Engineering an Antibody Fv Against a Micromonospora Flavin Reductase

Flavin reductase target: MPDLAPAGEPVTACGGRLGRPHLPMRPLWRCRACGAEWPCQPARLSLLVEYRDDRVALLVYLATLMNEAGDQLAQLTAQPRVDLTDRFLTWARPR

Starting Fv: VH: QVQLVQSGAEVKKPGSSVKVSCKASGGSFSNSNIHWVRQAPGQGLEWIGRILVYNDKTNYNQKFKGRATITADKSTSTAYMELSSLRSEDTAVYYCARLELTSSGATIYWGQGTLVTVSS VL: QIQLTQSPSSLSASVGDRVTITCSASSSVYATYWYQQKPGKAPKAWIYYDNRRASGVPSRFSGSGSGTDYTLTISSLQPEDFATYYCQQLSTVGLTFGGGTKVEIK

In silico complex, binder last:
Amino acid sequence: MPDLAPAGEPVTACGGRLGRPHLPMRPLWRCRACGAEWPCQPARLSLLVEYRDDRVALLVYLATLMNEAGDQLAQLTAQPRVDLTDRFLTWARPR
Amino acid sequence: QVQLVQSGAEVKKPGSSVKVSCKASGGSFSNSNIHWVRQAPGQGLEWIGRILVYNDKTNYNQKFKGRATITADKSTSTAYMELSSLRSEDTAVYYCARLELTSSGATIYWGQGTLVTVSS
Amino acid sequence: QIQLTQSPSSLSASVGDRVTITCSASSSVYATYWYQQKPGKAPKAWIYYDNRRASGVPSRFSGSGSGTDYTLTISSLQPEDFATYYCQQLSTVGLTFGGGTKVEIK
């Protein structure tokens, strides 16, 4: 019986190895482990595996994170919010 | 390259005000996130507040709300920090700092600092 | 609110020593930055994203972090490393600094 993580909890990095987990660093939303824009590829794969039986829950969770990231990045860059749909959602949508 | 040049040192009496300027060059000033940080002699760094130049949005450390005013002038690419009701404990070096996001992360560019001395 | 507790407040070491400075954060969700400041000068960016050296920073400097605990390490202290080092975290709108660690060369 898999449990869904409550909203706002960090995503568990894939593998659970000695390295740092692939979690987002606020407010810049880069991966703590690899430094790429979060969600990085390892984080995306881990999320797809974790939510393979509930893609709607994944999309709701990612949309929540996208709104948080959009606000934080806009305040750091002093520019209007950019569209983050491709970064946060597009790769997670079912075909 | 981003450069920040601040106004010169000031000596002030208690109860007066000071306005420190910070002229920016390099990068787009309209897209600047400009912070103000101070350092009392022998002490650590203390955040005062910041301005988003694009829309003039400001945020302040609660310690300085009501006394600090941060503004920007796009036509001169200059940010300002004004501190009122000065006390001796406001003696410090005042820094402006520009936060810039790049493809490799966040970078902060510091001005050279402005010494403000408050004494009778 | 972000809180950063930095230790030690000062230390004295010999050229060639390994030096470790720690910074304990109130939360693990933010990235940690390190600055070097020499007397009379503005702080310089030194380490960002916990462990990435800024341009021009010698390889003897490294950063690391786990949970809420972050370190700056100088593997072989040099005379030019005399300075005060600050940890810092960005919140959405503001900057929070640790209290600083003054490194003195014997």

The site on the target had two parts. An arginine-rich loop region from R20 to G35, which also carried the nonpolar M25, P27 and L28, mainly faced the light chain. A helix end and the loop beyond it, Q72 to P80, mainly faced the heavy chain.

All structures and changes in binding were computed, not measured. Numbering is sequential along each chain, and residues without a heavy-chain or light-chain label belong to the target. Each design was compared with the working design, the best found up to that point.

Design 1. The swaps were heavy-chain S to D at position 32 and N to S at 33, with light-chain Y to F at 30. The serine had grazed A78, the asparagine had hydrogen-bonded to the Q75 and L76 backbone, and the tyrosine had contacted R26 and R32. Relative to the starting Fv, this was predicted to be a far poorer binder. No reliable pose emerged, though losing the asparagine's bonds may have mattered.

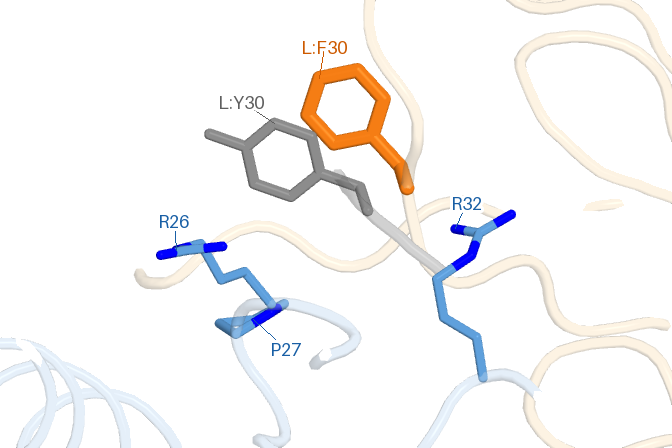
Light-chain Y to F at position 30 is shown with R26, P27 and R32 (old side chain gray, new orange, target blue). Each close-up shows one of several predicted models, with close polar atoms joined by dashes; the text counts only contacts that most of the models share.

Design 2. Heavy-chain L to K at position 52 and L to T at 101 accompanied light-chain S to W at 28 and L to M at 90. The leucines had together covered P27, L28 and Q75 to A78, while the serine's backbone had bonded to R32. Predicted binding was severely impaired. The complex could not be modelled confidently, but nonpolar packing plausibly suffered.

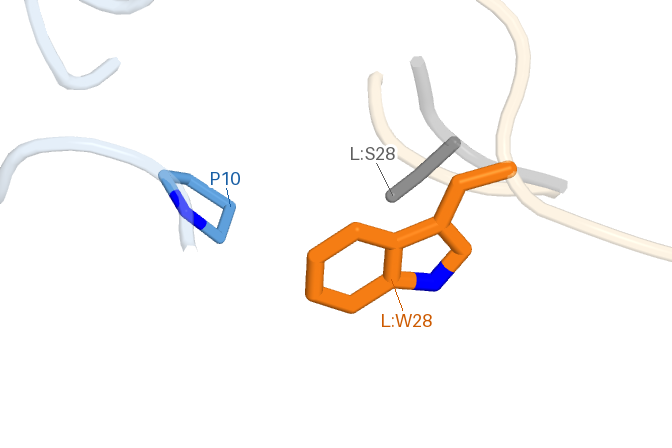
Light-chain S to W at position 28, overlaid on the earlier pose, appears with P10.

Design 3. This combined heavy-chain R to S at position 50 and Y to V at 54 with light-chain D to P at 50. The arginine had bonded to Q75, the tyrosine had rested on A78 and P80, and the aspartate had formed salt bridges with R20 and R32. The complex was expected to be much looser. Its geometry was too uncertain to reveal why.

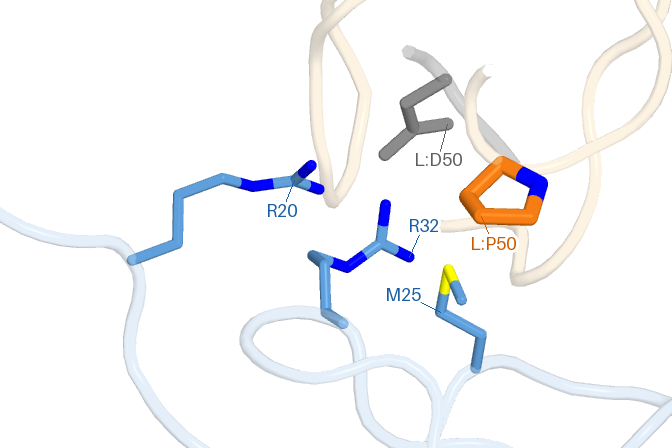
Light-chain D to P at position 50 is overlaid on the earlier pose beside R20, M25 and R32.

Design 4. The light-chain swaps were Y to N at position 30, R to K at 52 and L to N at 90. The tyrosine had leaned on R26, the arginine had bonded to the C34 backbone, and the leucine had covered P27 and L28. The prediction was a far poorer binder, with no dependable pose. Polar asparagine may have been ill suited to the leucine's nonpolar patch.

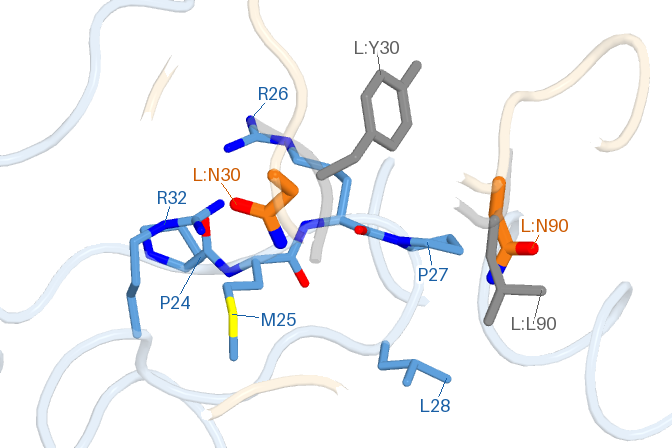
The light-chain swaps to N at positions 30 and 90 are overlaid near P24 to L28 and R32.

Design 5. Heavy-chain N to D at position 33 and I to M at 108 joined light-chain S to T at 91. The asparagine had bonded to Q75 and L76, the isoleucine had lacked steady contact, and the serine had grazed P27 and L76. Computed binding was greatly impaired, and the pose was unresolved. Aspartate cannot donate side-chain hydrogen bonds to backbone carbonyls, which offered one possible explanation.

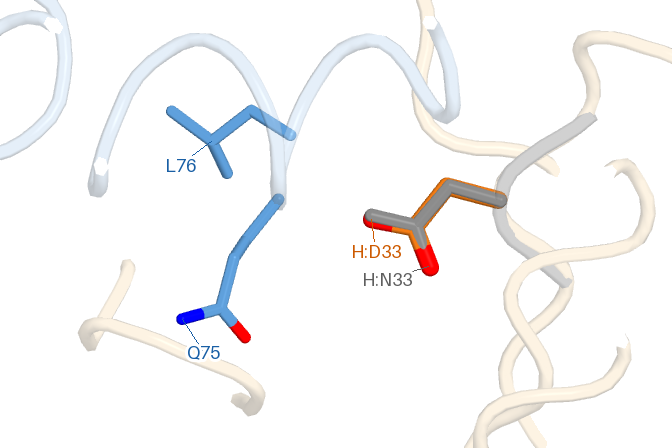
Heavy-chain N to D at position 33 is overlaid beside Q75 and L76.

Design 6. Heavy-chain N to F at position 33 and A to M at 106 came with light-chain Y to L at 49 and T to S at 92. Besides the asparagine's backbone bonds, the alanine had touched L28, the tyrosine M25, L28 and R30, and the threonine Q72 and Q75. A much looser complex was predicted. Crowding by the larger heavy-chain residues was conceivable, but no trustworthy structure showed it.

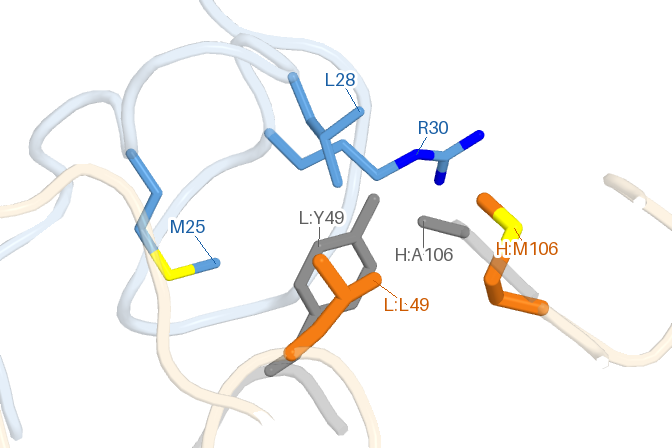
Light-chain Y to L at position 49 and heavy-chain A to M at 106 are overlaid near M25, L28 and R30.

Design 7. Heavy-chain R to K at position 50 accompanied light-chain Y to F at 33, S to G at 91 and T to L at 92. The arginine and threonine had engaged Q75, while the tyrosine had brushed L28 and the serine P27 and L76. These swaps made a far poorer predicted binder. The pose was uncertain, so disruption around Q75 remained only a guess.

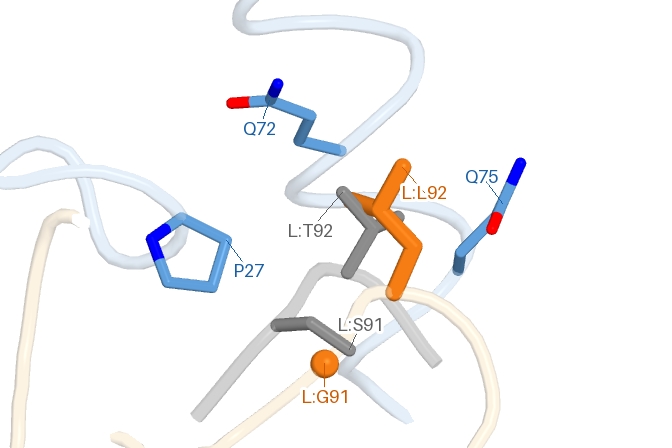
Light-chain S to G at position 91 and T to L at 92 appear with P27, Q72 and Q75.

Design 8. Heavy-chain I to M at position 108 joined light-chain Y to D at 30 and Y to F at 49. The isoleucine had lacked steady contact; the first tyrosine had met R26 and R32, and the second M25, L28 and R30. Predicted binding was improved, and this became the working design. The aspartate touched M25 and hydrogen-bonded to R32 and the R26 backbone, although neighbouring backbone bonds disappeared. The phenylalanine kept the ring packing without the bond to R30. Negative charge probably suited this arginine-rich loop.

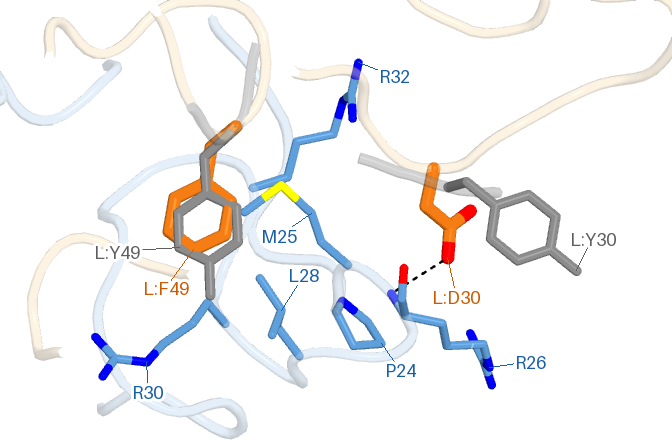
Light-chain Y to D at position 30 and Y to F at 49 appear in the new pose with M25, R26, L28, R30 and R32.

Design 9. Heavy-chain S to E at position 103, whose backbone had bonded to R30, came with light-chain D to Y at 30 and F to Y at 49, both beside M25. The complex was predicted to be looser. The glutamate only grazed R30, and light-chain Y30 lacked the aspartate's hydrogen bonds. Either loss could have contributed, whereas light-chain Y49 packed as the phenylalanine had.

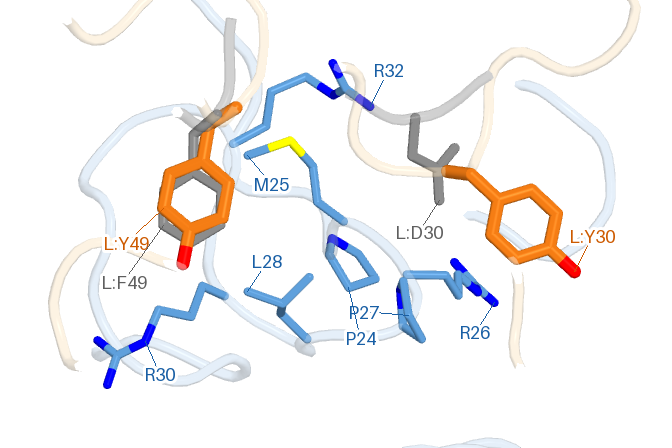
The light-chain swaps to Y at positions 30 and 49 appear with P24 to L28, R30 and R32.

Design 10. Heavy-chain S to A at position 103 accompanied light-chain A to S at 31 and R to K at 52. The serine had bonded to R30, the alanine had brushed M25 and R32, and the arginine had lain against L4. The result was a better predicted binder and was carried forward. The R30 bond survived, since it used the binder's backbone; the new serine grazed M25, and the lysine had no lasting partner. These contacts did not explain the gain, though a new bond from heavy-chain N31 to the A78 backbone may have helped.

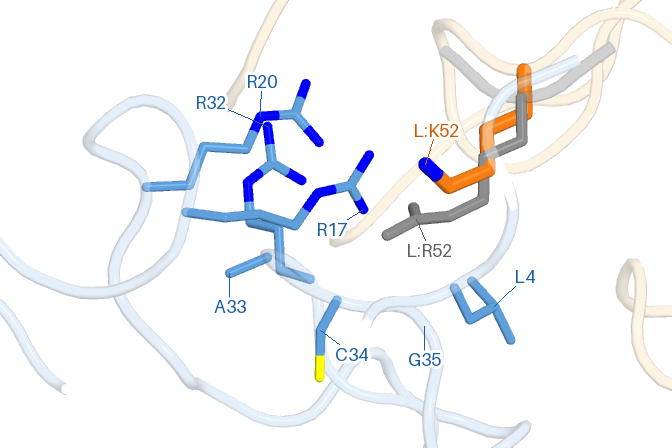
Light-chain R to K at position 52 appears with L4, R17, R20 and R32 to G35.

Design 11. Heavy-chain Y to I at position 54 joined light-chain D to W at 50 and S to I at 91. The tyrosine had spanned A78 to P80 and bonded to the Q79 backbone, the aspartate had paired with R20 and R32, and the serine had grazed P27 and L76. Modelled binding was severely impaired. Heavy-chain I54 reached only A78, the tryptophan made glancing contacts, and light-chain I91 had no steady ones. Reduced coverage of A78 to P80 was a plausible cause.

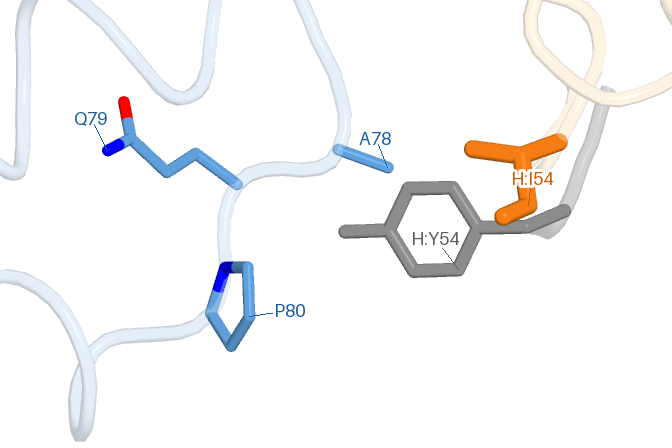
Heavy-chain Y to I at position 54 appears with A78, Q79 and P80.

Design 12. The light-chain swaps were F to Y at position 49, D to L at 50, K to R at 52 and G to S at 94. The phenylalanine had covered M25, L28 and R30, the aspartate had paired with R20 and R32, and the others had lacked steady partners. The complex was predicted to be tighter, making this the working design. Ring packing persisted and light-chain S31 settled against M25, while the other new residues made little or no contact. The aspartate's salt bridges were lost, as were heavy-chain bonds to R30 and one to Q75. They appeared dispensable here, but the contacts gave no clear reason for the gain.

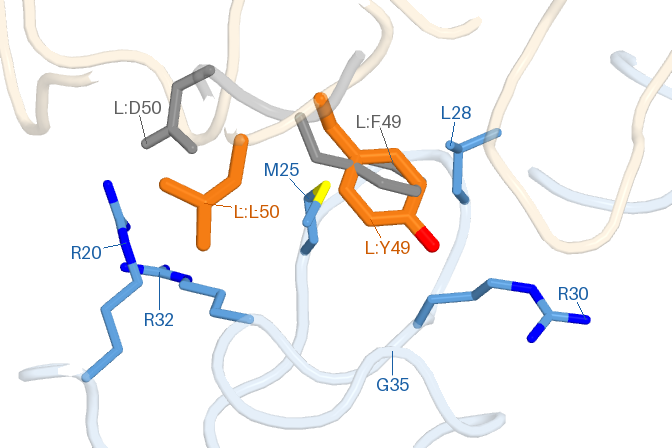
Light-chain F to Y at position 49 and D to L at 50 appear with R20, M25, L28, R30 and R32.

Design 13. Heavy-chain G to Y at position 105 accompanied light-chain D to E at 30, Y to D at 49 and V to Q at 93. The glycine had brushed L28 and the valine Q75; the aspartate had by now formed a salt bridge with R32, and the tyrosine had covered M25, L28 and R30. This was a far poorer predicted binder. The glutamate paired with R26, the new aspartate paired with R30, and the other swaps added hydrogen bonds. These gains apparently failed to offset losses that included the ring packing and heavy-chain bonds to A78 and Q79.

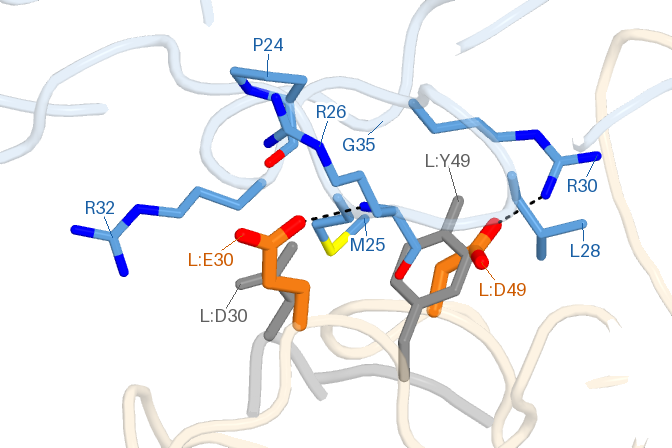
Light-chain D to E at position 30 and Y to D at 49 appear with M25, R26, L28, R30 and R32.

Design 14. Heavy-chain Y to L at position 54 and K to R at 57 joined light-chain L to K at 50 and S to G at 91. The tyrosine had covered A78 to P80, while the others had touched the target only lightly. Predicted binding was greatly impaired. The new lysine bonded to the R32 and A33 backbone, but heavy-chain L54 missed P80 and the Q79 bond. That loss, or added positive charge near the target's arginines, may have been responsible.

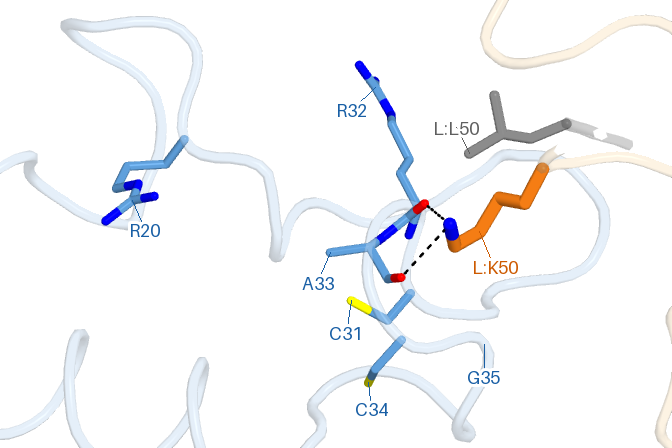
Light-chain L to K at position 50 appears with R20 and C31 to G35.

Design 15. Heavy-chain G to K at position 105 came with light-chain S to G at 31, Y to F at 33 and L to K at 90. The glycine and tyrosine had brushed L28, the serine had met M25, and the leucine had spanned P27 and L76. The complex was expected to be much looser. The phenylalanine gained packing against M25 and L28, but light-chain K90 lay only on L28, and heavy-chain bonds to Q75 and A78 vanished. A charge probably fitted poorly between the nonpolar P27 and L76.

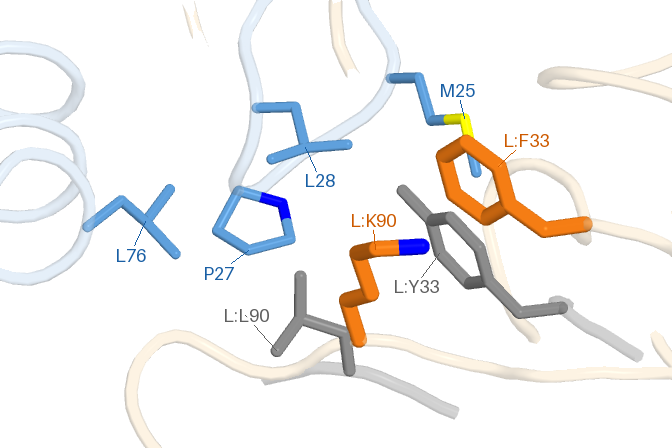
Light-chain Y to F at position 33 and L to K at 90 appear with M25, P27, L28 and L76.

Design 16. Heavy-chain S to M at position 32 and L to K at 101 accompanied light-chain L to F at 90. The serine had grazed A78, and the leucines had together covered P27, L28, L76 and T77. The prediction was a far poorer binder, which could not be placed reliably. Burying lysine among the target's leucines may have been costly.

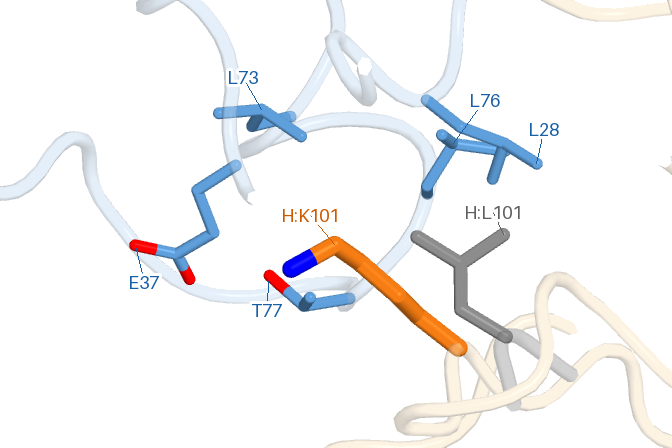
Heavy-chain L to K at position 101 appears with L28, E37, L73, L76 and T77.

Design 17. Heavy-chain N to Q at position 31 and N to A at 33 joined light-chain S to V at 31. The asparagines had bonded to the backbone of A78, Q75 and L76, and the serine had touched M25. Computed binding was severely impaired. The Fv shifted, leaving the glutamine on Q79, the valine on L28 and the alanine scarcely reaching L76. The lost backbone bonds had probably helped to hold it in position.

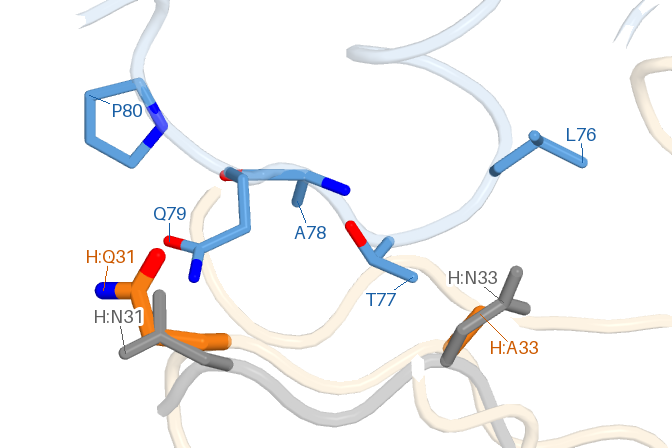
Heavy-chain N to Q at position 31 and N to A at 33 appear in the new pose with L76 to P80.

Design 12 was the best overall, with a confidently modelled interface and far better predicted binding than the starting Fv. Its net changes were heavy-chain A103 and M108 and light-chain D30, S31, L50 and S94.

Final Fv: VH: QVQLVQSGAEVKKPGSSVKVSCKASGGSFSNSNIHWVRQAPGQGLEWIGRILVYNDKTNYNQKFKGRATITADKSTSTAYMELSSLRSEDTAVYYCARLELTASGATMYWGQGTLVTVSS VL: QIQLTQSPSSLSASVGDRVTITCSASSSVDSTYWYQQKPGKAPKAWIYYLNRRASGVPSRFSGSGSGTDYTLTISSLQPEDFATYYCQQLSTVSLTFGGGTKVEIK

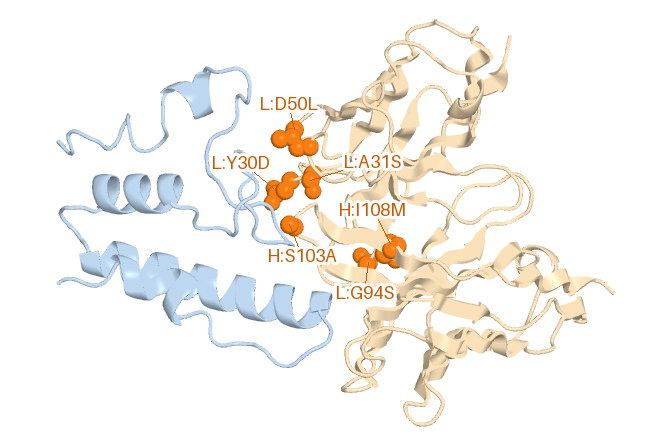
The final complex shows the target in pale blue, the binder in pale orange and the changed side chains as orange spheres.

Because swaps always came in groups, the preferences at single positions remained inferences. Along Q75 to P80, the predictions favored heavy-chain N31 and N33 as short amides bonding to the target backbone, heavy-chain Y54 as a broad aromatic cover, and heavy-chain R50 and L52 with light-chain T92 around Q75. Between the two parts of the site, they favored leucines at heavy-chain position 101 and light-chain position 90. At the arginine-rich loop, they favored a short acid at light-chain position 30, a small serine at light-chain 31 and an aromatic ring at light-chain 49, while light-chain 50 accepted leucine in place of an acid.

The predictions disfavored replacing heavy-chain N33, putting polar or charged side chains in place of the central leucines, and trading ring packing for additional salt bridges.